A nanobody on a bacterial DUF3303 family protein: reading an interface mutation by mutation

Target, a DUF3303 family protein from Bacteria: MLHMVITRHSPESCPGREGNESVHPCLTSMEEFMKQRGVGIVGRWADPPAHVNYMVLDAPNAHVIQELFMESGLFAYTVTDIRPILSMDEQP
Starting binder, a nanobody, numbered sequentially along the chain: QVQLVESGGGLVQAGGSLRLSCAASGRSISDLIVGWFRQAPGKERDIVAAIDQNGGYTYYADSVKGRFTISRDNAKNTVYLQMNSLKPEDTAVYYCNANSMNINGEEAYNSWGQGTQVTVSS

Predicted structure:
């Protein structure tokens, strides 16, 4: 089931900012846990001036995605929206 | 706005126990996930434990499994970290974090407490 995952971070928590080393292990763990749980990454996009990232994930439900943010610790550095979405190319 | 205040830190001998509290005010935490993090001098802030909105899912870092227990009391608007069998390696400032993880289009939220020092002497 596809989900749009929108993460927002403050400029102080930006992964690219020097001194934000605590975020990098969370990002690495998140990707590893996705693979272990069989969560598919359909795509990832960044809007750096807005401090927003977008992901489309294929997961059983939104709570599995929440658990990945909890296990990685990434939730503490972001504000995250998780929305179920449908591909417009998939039929009824 | 939620404000988070940690308490219960202090000096304890190795093998001892402490219970940390993260008390929230200004908003109910019943729809927030809460995590405990710790930062030792010269190290990164690391996740210790996390609990979901109703307590149905908990996570523990490998270094604390079997020794630490996270719990929540939504009626008291408080999350706890029971720390047993403490080791000198557990010495750190402990922080709580509360996050909405907006699944249903609710207001997004993320807040940190100010931290409480835990010192474990050998």
């Amino acid at each position: 089931m596809l989900h749009m995952v929108i993460t927002r971070h403050s400029p102080e928590s930006c992964p690219g900012r020097e001194g934000n080393e605590s975020v990098h292990p969370c990002l690495t763990s998140m990707e590893e846990f996705m693979k272990q749980r069989g969560v598919g990454i359909v795509g990832r996009w960044a809007d750096p001036p807005a401090h927003v990232n977008y992901m489309v994930l294929d997961a059983p439900n939104a709570h599995v995605i929440q658990e990945l943010f909890m296990e990685s610790g990434l939730f503490a550095y972001t504000v995250t929206d998780i929305r179920p979405i449908l591909s417009m190319d998939e039929q009824p | 706005q939620v404000q988070l205040v940690e308490s219960g830190g202090g000096l304890v001998q190795a093998g001892g126990s402490l219970r940390l509290s993260c008390a929230a005010s200004g908003r109910s935490i019943s729809d927030l996930i809460v995590g405990w993090f710790r930062q030792a001098p010269g190290k990164e802030r690391d996740i210790v434990a996390a609990i979901d909105q109703n307590g149905g899912y908990t996570y523990y870092a490998d270094s604390v499994k079997g020794r630490f227990t996270i719990s929540r009391d939504n009626a008291k608007n408080t999350v706890y970290l029971q720390m047993n069998s403490l080791k000198p390696e557990d010495t750190a400032v402990y922080y709580c974090n509360a996050n909405s993880m907006n699944i249903n289009g609710e207001e997004a939220y993320n807040s940190w407490g100010q931290g409480t020092q835990v010192t474990v002497s050998s």

The site on the target combines a helical face, a turn and a strand edge. The helical part offers greasy Met70 and Phe75 beside acidic Glu67 and Glu71; the strand runs from Val79 to Pro84, with Arg8 nearby. In the starting binder, CDR1 and CDR2 cover the helical part: Ile33 and Ala50 lie against Met70 and Phe75, and Tyr57 reaches Glu67, Met70 and Glu71. CDR3 follows the strand, where Asn102 pairs backbone to backbone with Thr80 and Ile82. Framework residues such as Glu44 and Trp112 touch the edges. Nothing here was measured at the bench: the structures are computed, and so is every verdict on binding. Each mutant is compared with the parent, the best design so far.

Mutant 1 carries Y57R in CDR2 and I103W in CDR3. Does a positive charge near the target's acidic helix, together with a larger aromatic on CDR3, help?
Prediction: affinity is essentially unchanged, so the parent stays. Arg57 forms a salt bridge with Glu67, but Tyr57's contacts with Met70 and Glu71 are gone. Trp103 leaves Ala62, Gln66 and Ile82 for Arg8, and neighbouring Asn102 loses its hydrogen bond to Asp81. The new charge pairing may simply offset the lost contacts.

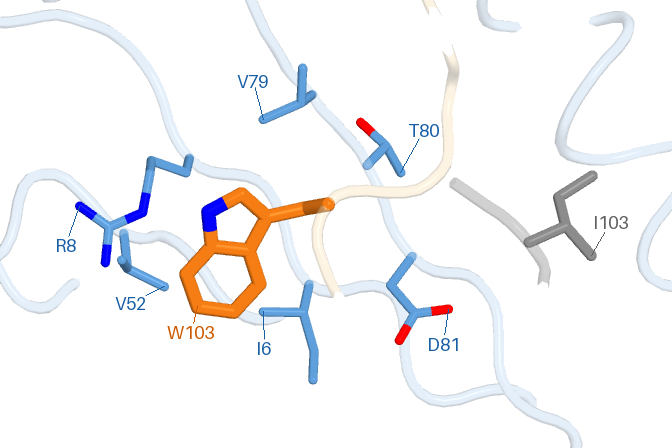
I103W, with the old side chain gray, the new one orange and target residues Ile6, Arg8, Val52, Val79, Thr80 and Asp81 blue; the old binder is laid onto the new pose. The close-ups each come from a single predicted structure, whose polar contacts are dashed; the text goes by what most predictions agree on, which may be fewer bonds.

Mutant 2 carries I33L in CDR1, with D52V and Y59R in CDR2. Can these positions over the helix be reshaped together?
Prediction: the mutant is expected to be a far weaker binder, and the parent stays. Leu33 keeps Gln66 and Phe75 but loses Met70. Val52 still lies against Met70, and Arg59 even gains a hydrogen bond to the backbone of Glu71. Framework Phe37 and Ile47 both lose Gly73. These modest shifts don't account for so large a drop, and the three mutations can't be separated.

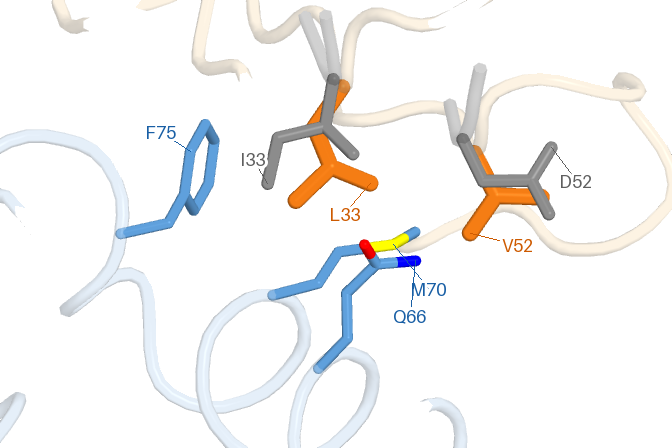
I33L and D52V beside target residues Gln66, Met70 and Phe75.

Mutant 3 carries D31N in CDR1, A50S in CDR2 and N102S in CDR3. What do three small, polar replacements do?
Prediction: the mutant is expected to be a stronger binder and becomes the new parent. Residue 31 has no steady target contact before or after. Ser50 keeps Ala50's contacts with Met70 and Phe75 and adds a hydrogen bond to the backbone of Met70. Ser102 gives up Asn102's side-chain contacts with Asp81 but keeps the backbone pairing with Thr80 and Ile82. Serine's small size and polarity plausibly suit position 50, though the mutations came together.

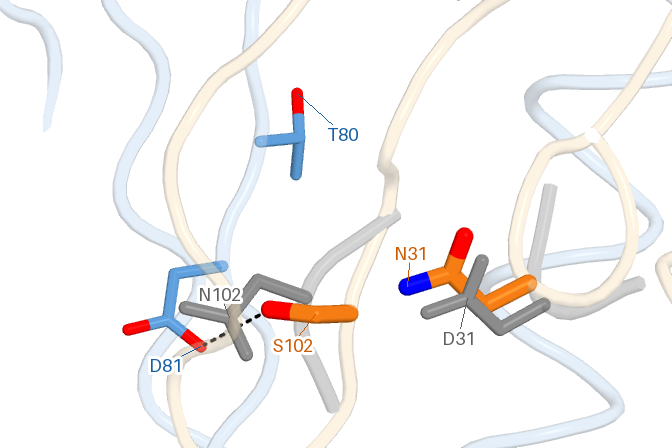
N102S and D31N, with target residues Thr80 and Asp81.

Mutant 4 carries S50Y in CDR2 and I103W in CDR3. Is there room for two large aromatics?
Prediction: affinity falls sharply, and the parent stays. The model settles on no reliable placement, so there are no new contacts to read. Ser50 had been tucked against Met70 and Phe75, and Ile103 against Ala62 and His63. Tyrosine's bulk at position 50 may be the problem, since I103W was tolerated in mutant 1, but that was in another parent and beside another mutation.

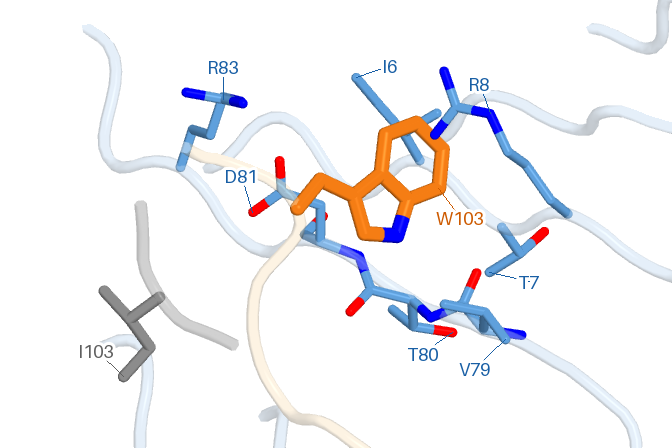
I103W near target residues Ile6, Thr7, Arg8, Val79, Thr80, Asp81 and Arg83, with the mutant laid onto the parent's pose.

Mutant 5 carries S50A in CDR2 and M101L in CDR3. What if a hydroxyl goes and one greasy side chain replaces another?
Prediction: the mutant is predicted to bind more weakly, so the parent stays. Ala50 still lies against Met70 and Phe75 but lacks serine's hydrogen bond to the Met70 backbone. Leu101 retains Gln66, Phe69, Thr80 and Ile82 while losing Phe75. Either loss could contribute; the pair doesn't say which matters more.

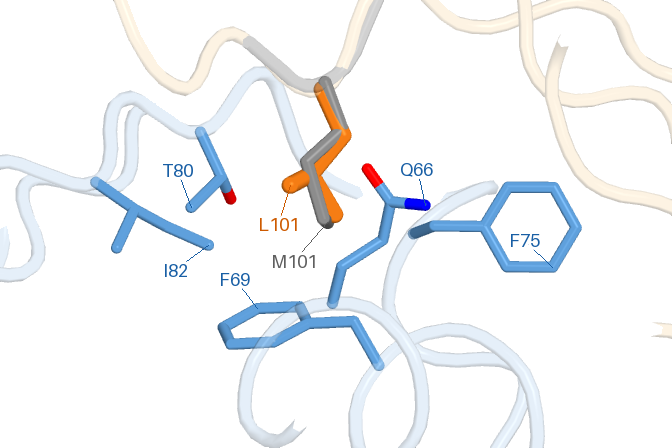
M101L among target residues Gln66, Phe69, Phe75, Thr80 and Ile82.

Mutant 6 carries I51A, D52S and Y57R, all in CDR2. Does arginine at position 57 fare better in this parent?
Prediction: the mutant is predicted to bind much more weakly, and the parent stays. Ala51, like Ile51, only grazes Met70, and Ser52 still rests against it. Tyr57 had hydrogen bonds to Arg37 and Glu71; Arg57 gains a salt bridge with Glu67 but loses those bonds and now sits near Arg37. Placing like charges together is a plausible cost, though not an isolated one.

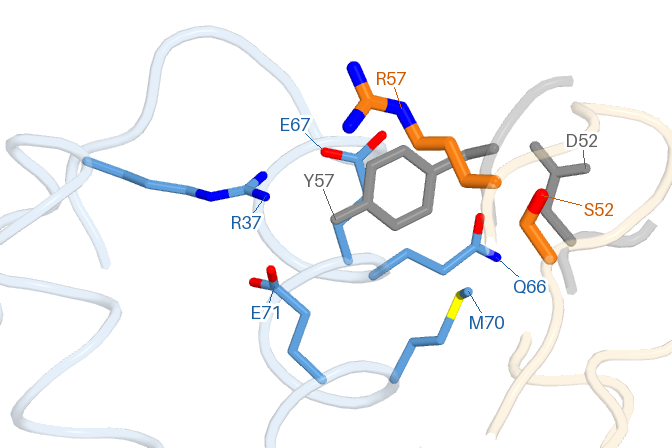
Y57R and D52S, with target residues Arg37, Gln66, Glu67, Met70 and Glu71.

Mutant 7 carries N99D and S100Y, side by side in CDR3. Can an acid replace the similarly sized amide of Asn99?
Prediction: affinity drops steeply, and the parent stays. Asn99's side chain had hydrogen bonds to the backbone of Phe75 and Thr78; Asp99 keeps only its contact with Phe75. Tyr100 adds no more than a marginal touch on Thr80. Nearby, Asn110 loses hydrogen bonds to the backbone of Phe75 and Ala76. Swapping a neutral amide for a negative charge probably disturbs this network.

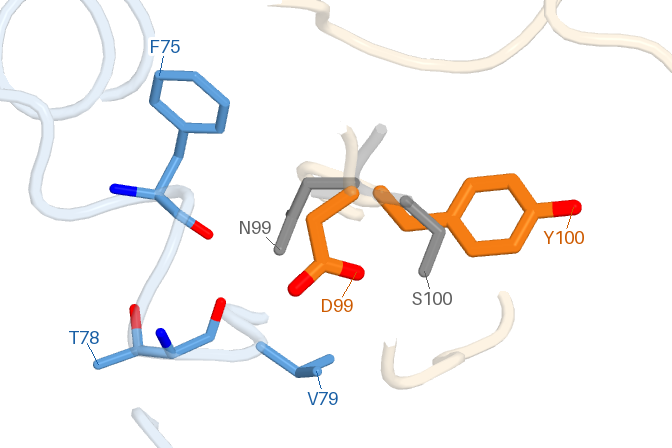
N99D and S100Y, with target residues Phe75, Thr78 and Val79.

Mutant 8 carries I33A in CDR1 and A108P in CDR3. How much does the bulk of Ile33 matter?
Prediction: the mutant is expected to be a weaker binder, and the parent stays. Ala33 still meets Met70 but no longer reaches Gln66 or Phe75, while Pro108 keeps the contact with Val79. The smaller side chain at position 33 likely leaves greasy surface uncovered, although A108P can't be cleared.

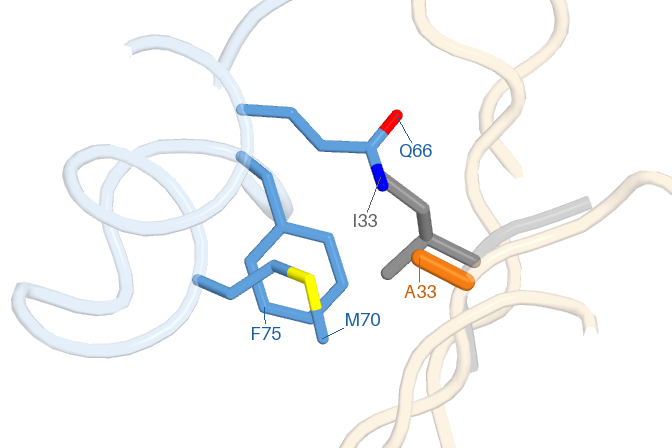
I33A, with target residues Gln66, Met70 and Phe75.

Mutant 9 carries Y59A in CDR2 and A108Y in CDR3. What happens when one aromatic leaves and another arrives?
Prediction: affinity increases, and this mutant is the new parent. Ala59 still touches Glu71, as Tyr59 did. Tyr108 keeps Ala108's contact with Val79 and adds Arg8. Asn110 loses two hydrogen bonds to the target's backbone, so not every change is favorable. The larger aromatic surface at position 108 is a reasonable explanation, but the pair was tested only together.

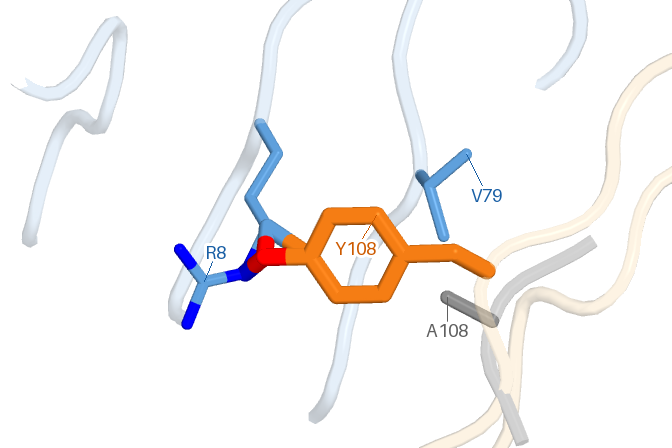
A108Y, with target residues Arg8 and Val79.

Mutant 10 carries N104Y and E106G in CDR3. Is an aromatic worth having if a salt bridge goes?
Prediction: the mutant is predicted to bind more tightly and becomes the parent. Tyr104 keeps the backbone pairing with Ile82 and newly covers Arg83 and Pro84, while the backbone hydrogen bond to Asp81 is lost. Gly106 has no steady target contact, so Glu106's salt bridge with Arg83 disappears. The broad aromatic side chain may more than repay that loss.

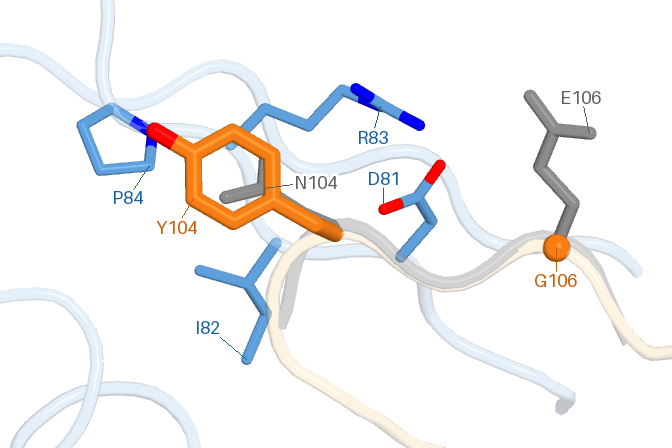
N104Y and E106G, with target residues Asp81, Ile82, Arg83 and Pro84.

Mutant 11 carries N99L and Y104F in CDR3. Can both positions do without their polar groups?
Prediction: the mutant is expected to be a far weaker binder, and the parent stays. No trustworthy pose emerges, so its contacts can't be compared. Asn99 had been hydrogen-bonded to the backbone of Phe75 and Thr78, which nonpolar leucine can't replace with its side chain. That is the likelier weak point, but Y104F remains untested alone.

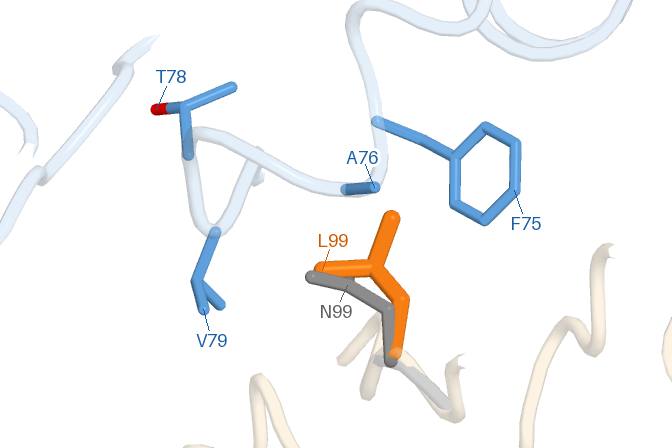
N99L near target residues Phe75, Ala76, Thr78 and Val79, with the mutant laid onto the parent's pose.

Mutant 12 carries I103Y and Y108N in CDR3. Does a new hydrogen bond at 103 make up for a smaller side chain at 108?
Prediction: affinity decreases, and the parent stays. Tyr103 gains a hydrogen bond to Gln66 and a contact with Ile82, but loses His63. Asn108 keeps Val79 and loses Arg8. Tyr104 also loses its backbone pairing with Ile82 and its contact with Arg83. The lost aromatic contact at 108 may contribute, alongside this wider disturbance.

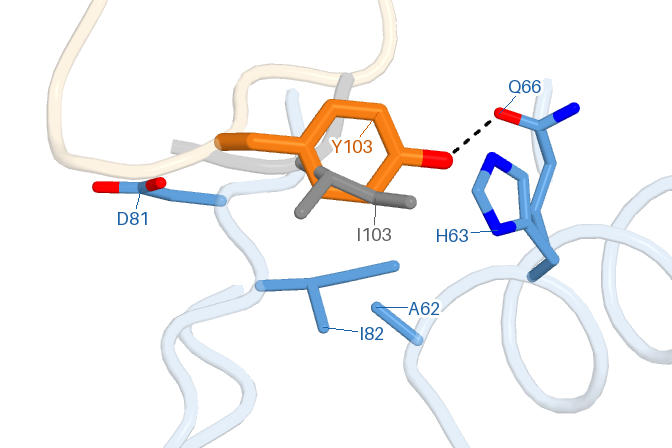
I103Y, with target residues Ala62, His63, Gln66, Asp81 and Ile82.

Mutant 13 carries I33F in CDR1 and Y104N in CDR3. Can a larger side chain at 33 balance a smaller one at 104?
Prediction: affinity stays about level, and the parent is kept. Phe33 holds Met70 and Phe75 and adds Gln66. Asn104 loses Arg83 and Pro84 but regains a backbone hydrogen bond to Asp81 and keeps the pairing with Ile82. Gains and losses may roughly cancel.

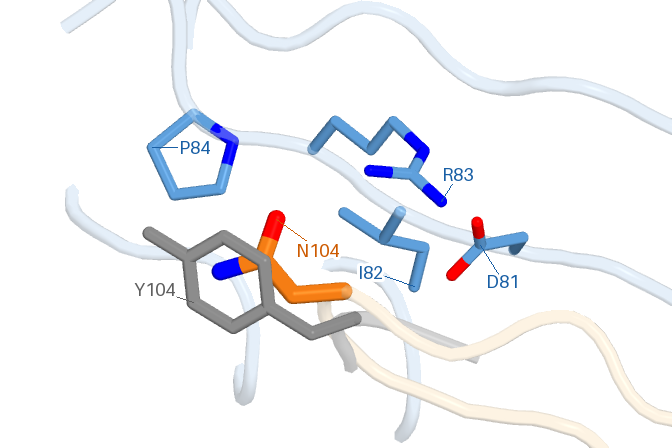
Y104N, with target residues Asp81, Ile82, Arg83 and Pro84.

Mutant 14 carries Y104G and G105A, neighbours in CDR3. What remains when the side chain moves off position 104?
Prediction: the mutant is predicted to bind more weakly, so the parent stays. Gly104 keeps the backbone pairing with Ile82 and gains a backbone hydrogen bond to Asp81, but it can't cover Arg83 or Pro84. Ala105 loses Gly105's backbone hydrogen bonds to Asp81 and Arg83. Losing the aromatic side chain probably costs something, as may the change at 105.

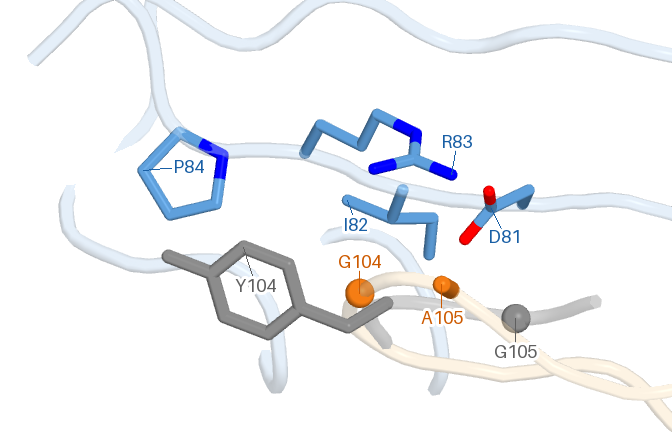
Y104G and G105A, with target residues Asp81, Ile82, Arg83 and Pro84.

Mutant 15 carries D52P in CDR2 and S100Q in CDR3. Do two positions with modest contacts tolerate change?
Prediction: affinity falls heavily, and the parent stays. Pro52 still lies against Met70, and Gln100 loses only a faint touch on Val79. Elsewhere, Tyr57 trades Met70 for Glu71, Ile103 loses His63 and Tyr104 loses Arg83. The contacts don't explain the size of the fall.

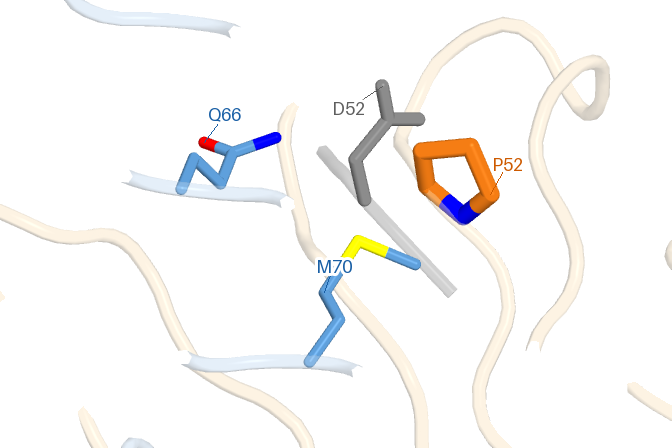
D52P, with target residues Gln66 and Met70.

Mutant 16 carries V34Y in CDR1 and Y57R in CDR2. Does arginine at 57 succeed in this parent?
Prediction: the mutant is expected to be a weaker binder, and the parent stays. Tyr34 makes only the slight contact with Phe75 that Val34 made. Arg57 gains His63 and a salt bridge with Glu67, but gives up Met70 and the hydrogen bond to Glu71. One charge pair seems not to replace tyrosine's mixed greasy and polar contacts.

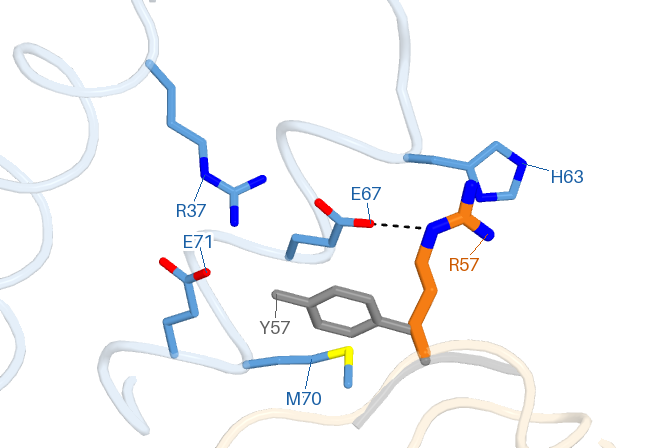
Y57R, with target residues Arg37, His63, Glu67, Met70 and Glu71.

The best design is therefore mutant 10, which carries D31N, A50S, Y59A, N102S, N104Y, E106G and A108Y relative to the start. It is predicted to bind far more tightly than the starting binder, and its modelled interface is confident.

Final binder: QVQLVESGGGLVQAGGSLRLSCAASGRSISNLIVGWFRQAPGKERDIVASIDQNGGYTAYADSVKGRFTISRDNAKNTVYLQMNSLKPEDTAVYYCNANSMSIYGGEYYNSWGQGTQVTVSS

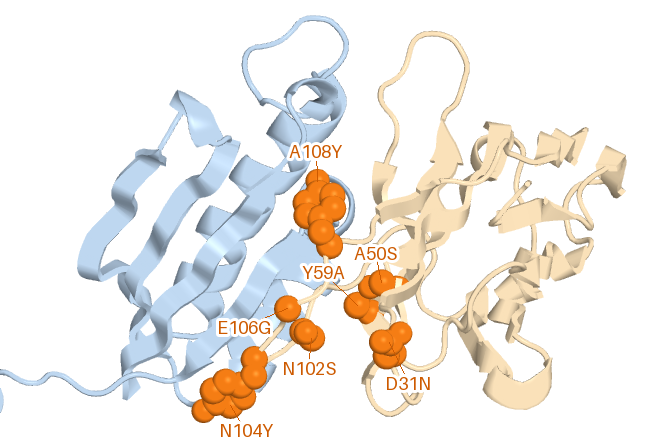
The whole final complex, with the target pale blue, the binder pale orange and the side chains that differ from the start as orange spheres.

What does this target want from a binder? Over Met70 and Phe75, the predictions favor a sizeable greasy side chain at position 33: isoleucine serves, phenylalanine is tolerated alongside Y104N, and mutants with alanine or leucine do worse. Position 50 favors small, polar serine; the mutants with alanine or tyrosine there are weaker. Tyrosine is the safer choice at 57, since arginine never improves the prediction in three different settings. Asn99 looks best left alone, as both mutants that replace it fall far. Along the strand, the predictions favor aromatics at 104, over Arg83 and Pro84, and at 108, over Val79 and Arg8, with the backbone pairing to Thr80 and Ile82 preserved. Avoid trading broad contacts for a lone salt bridge, adding charge at 99 or crowding position 50. Every mutant combined mutations, so these remain predicted preferences, not isolated effects.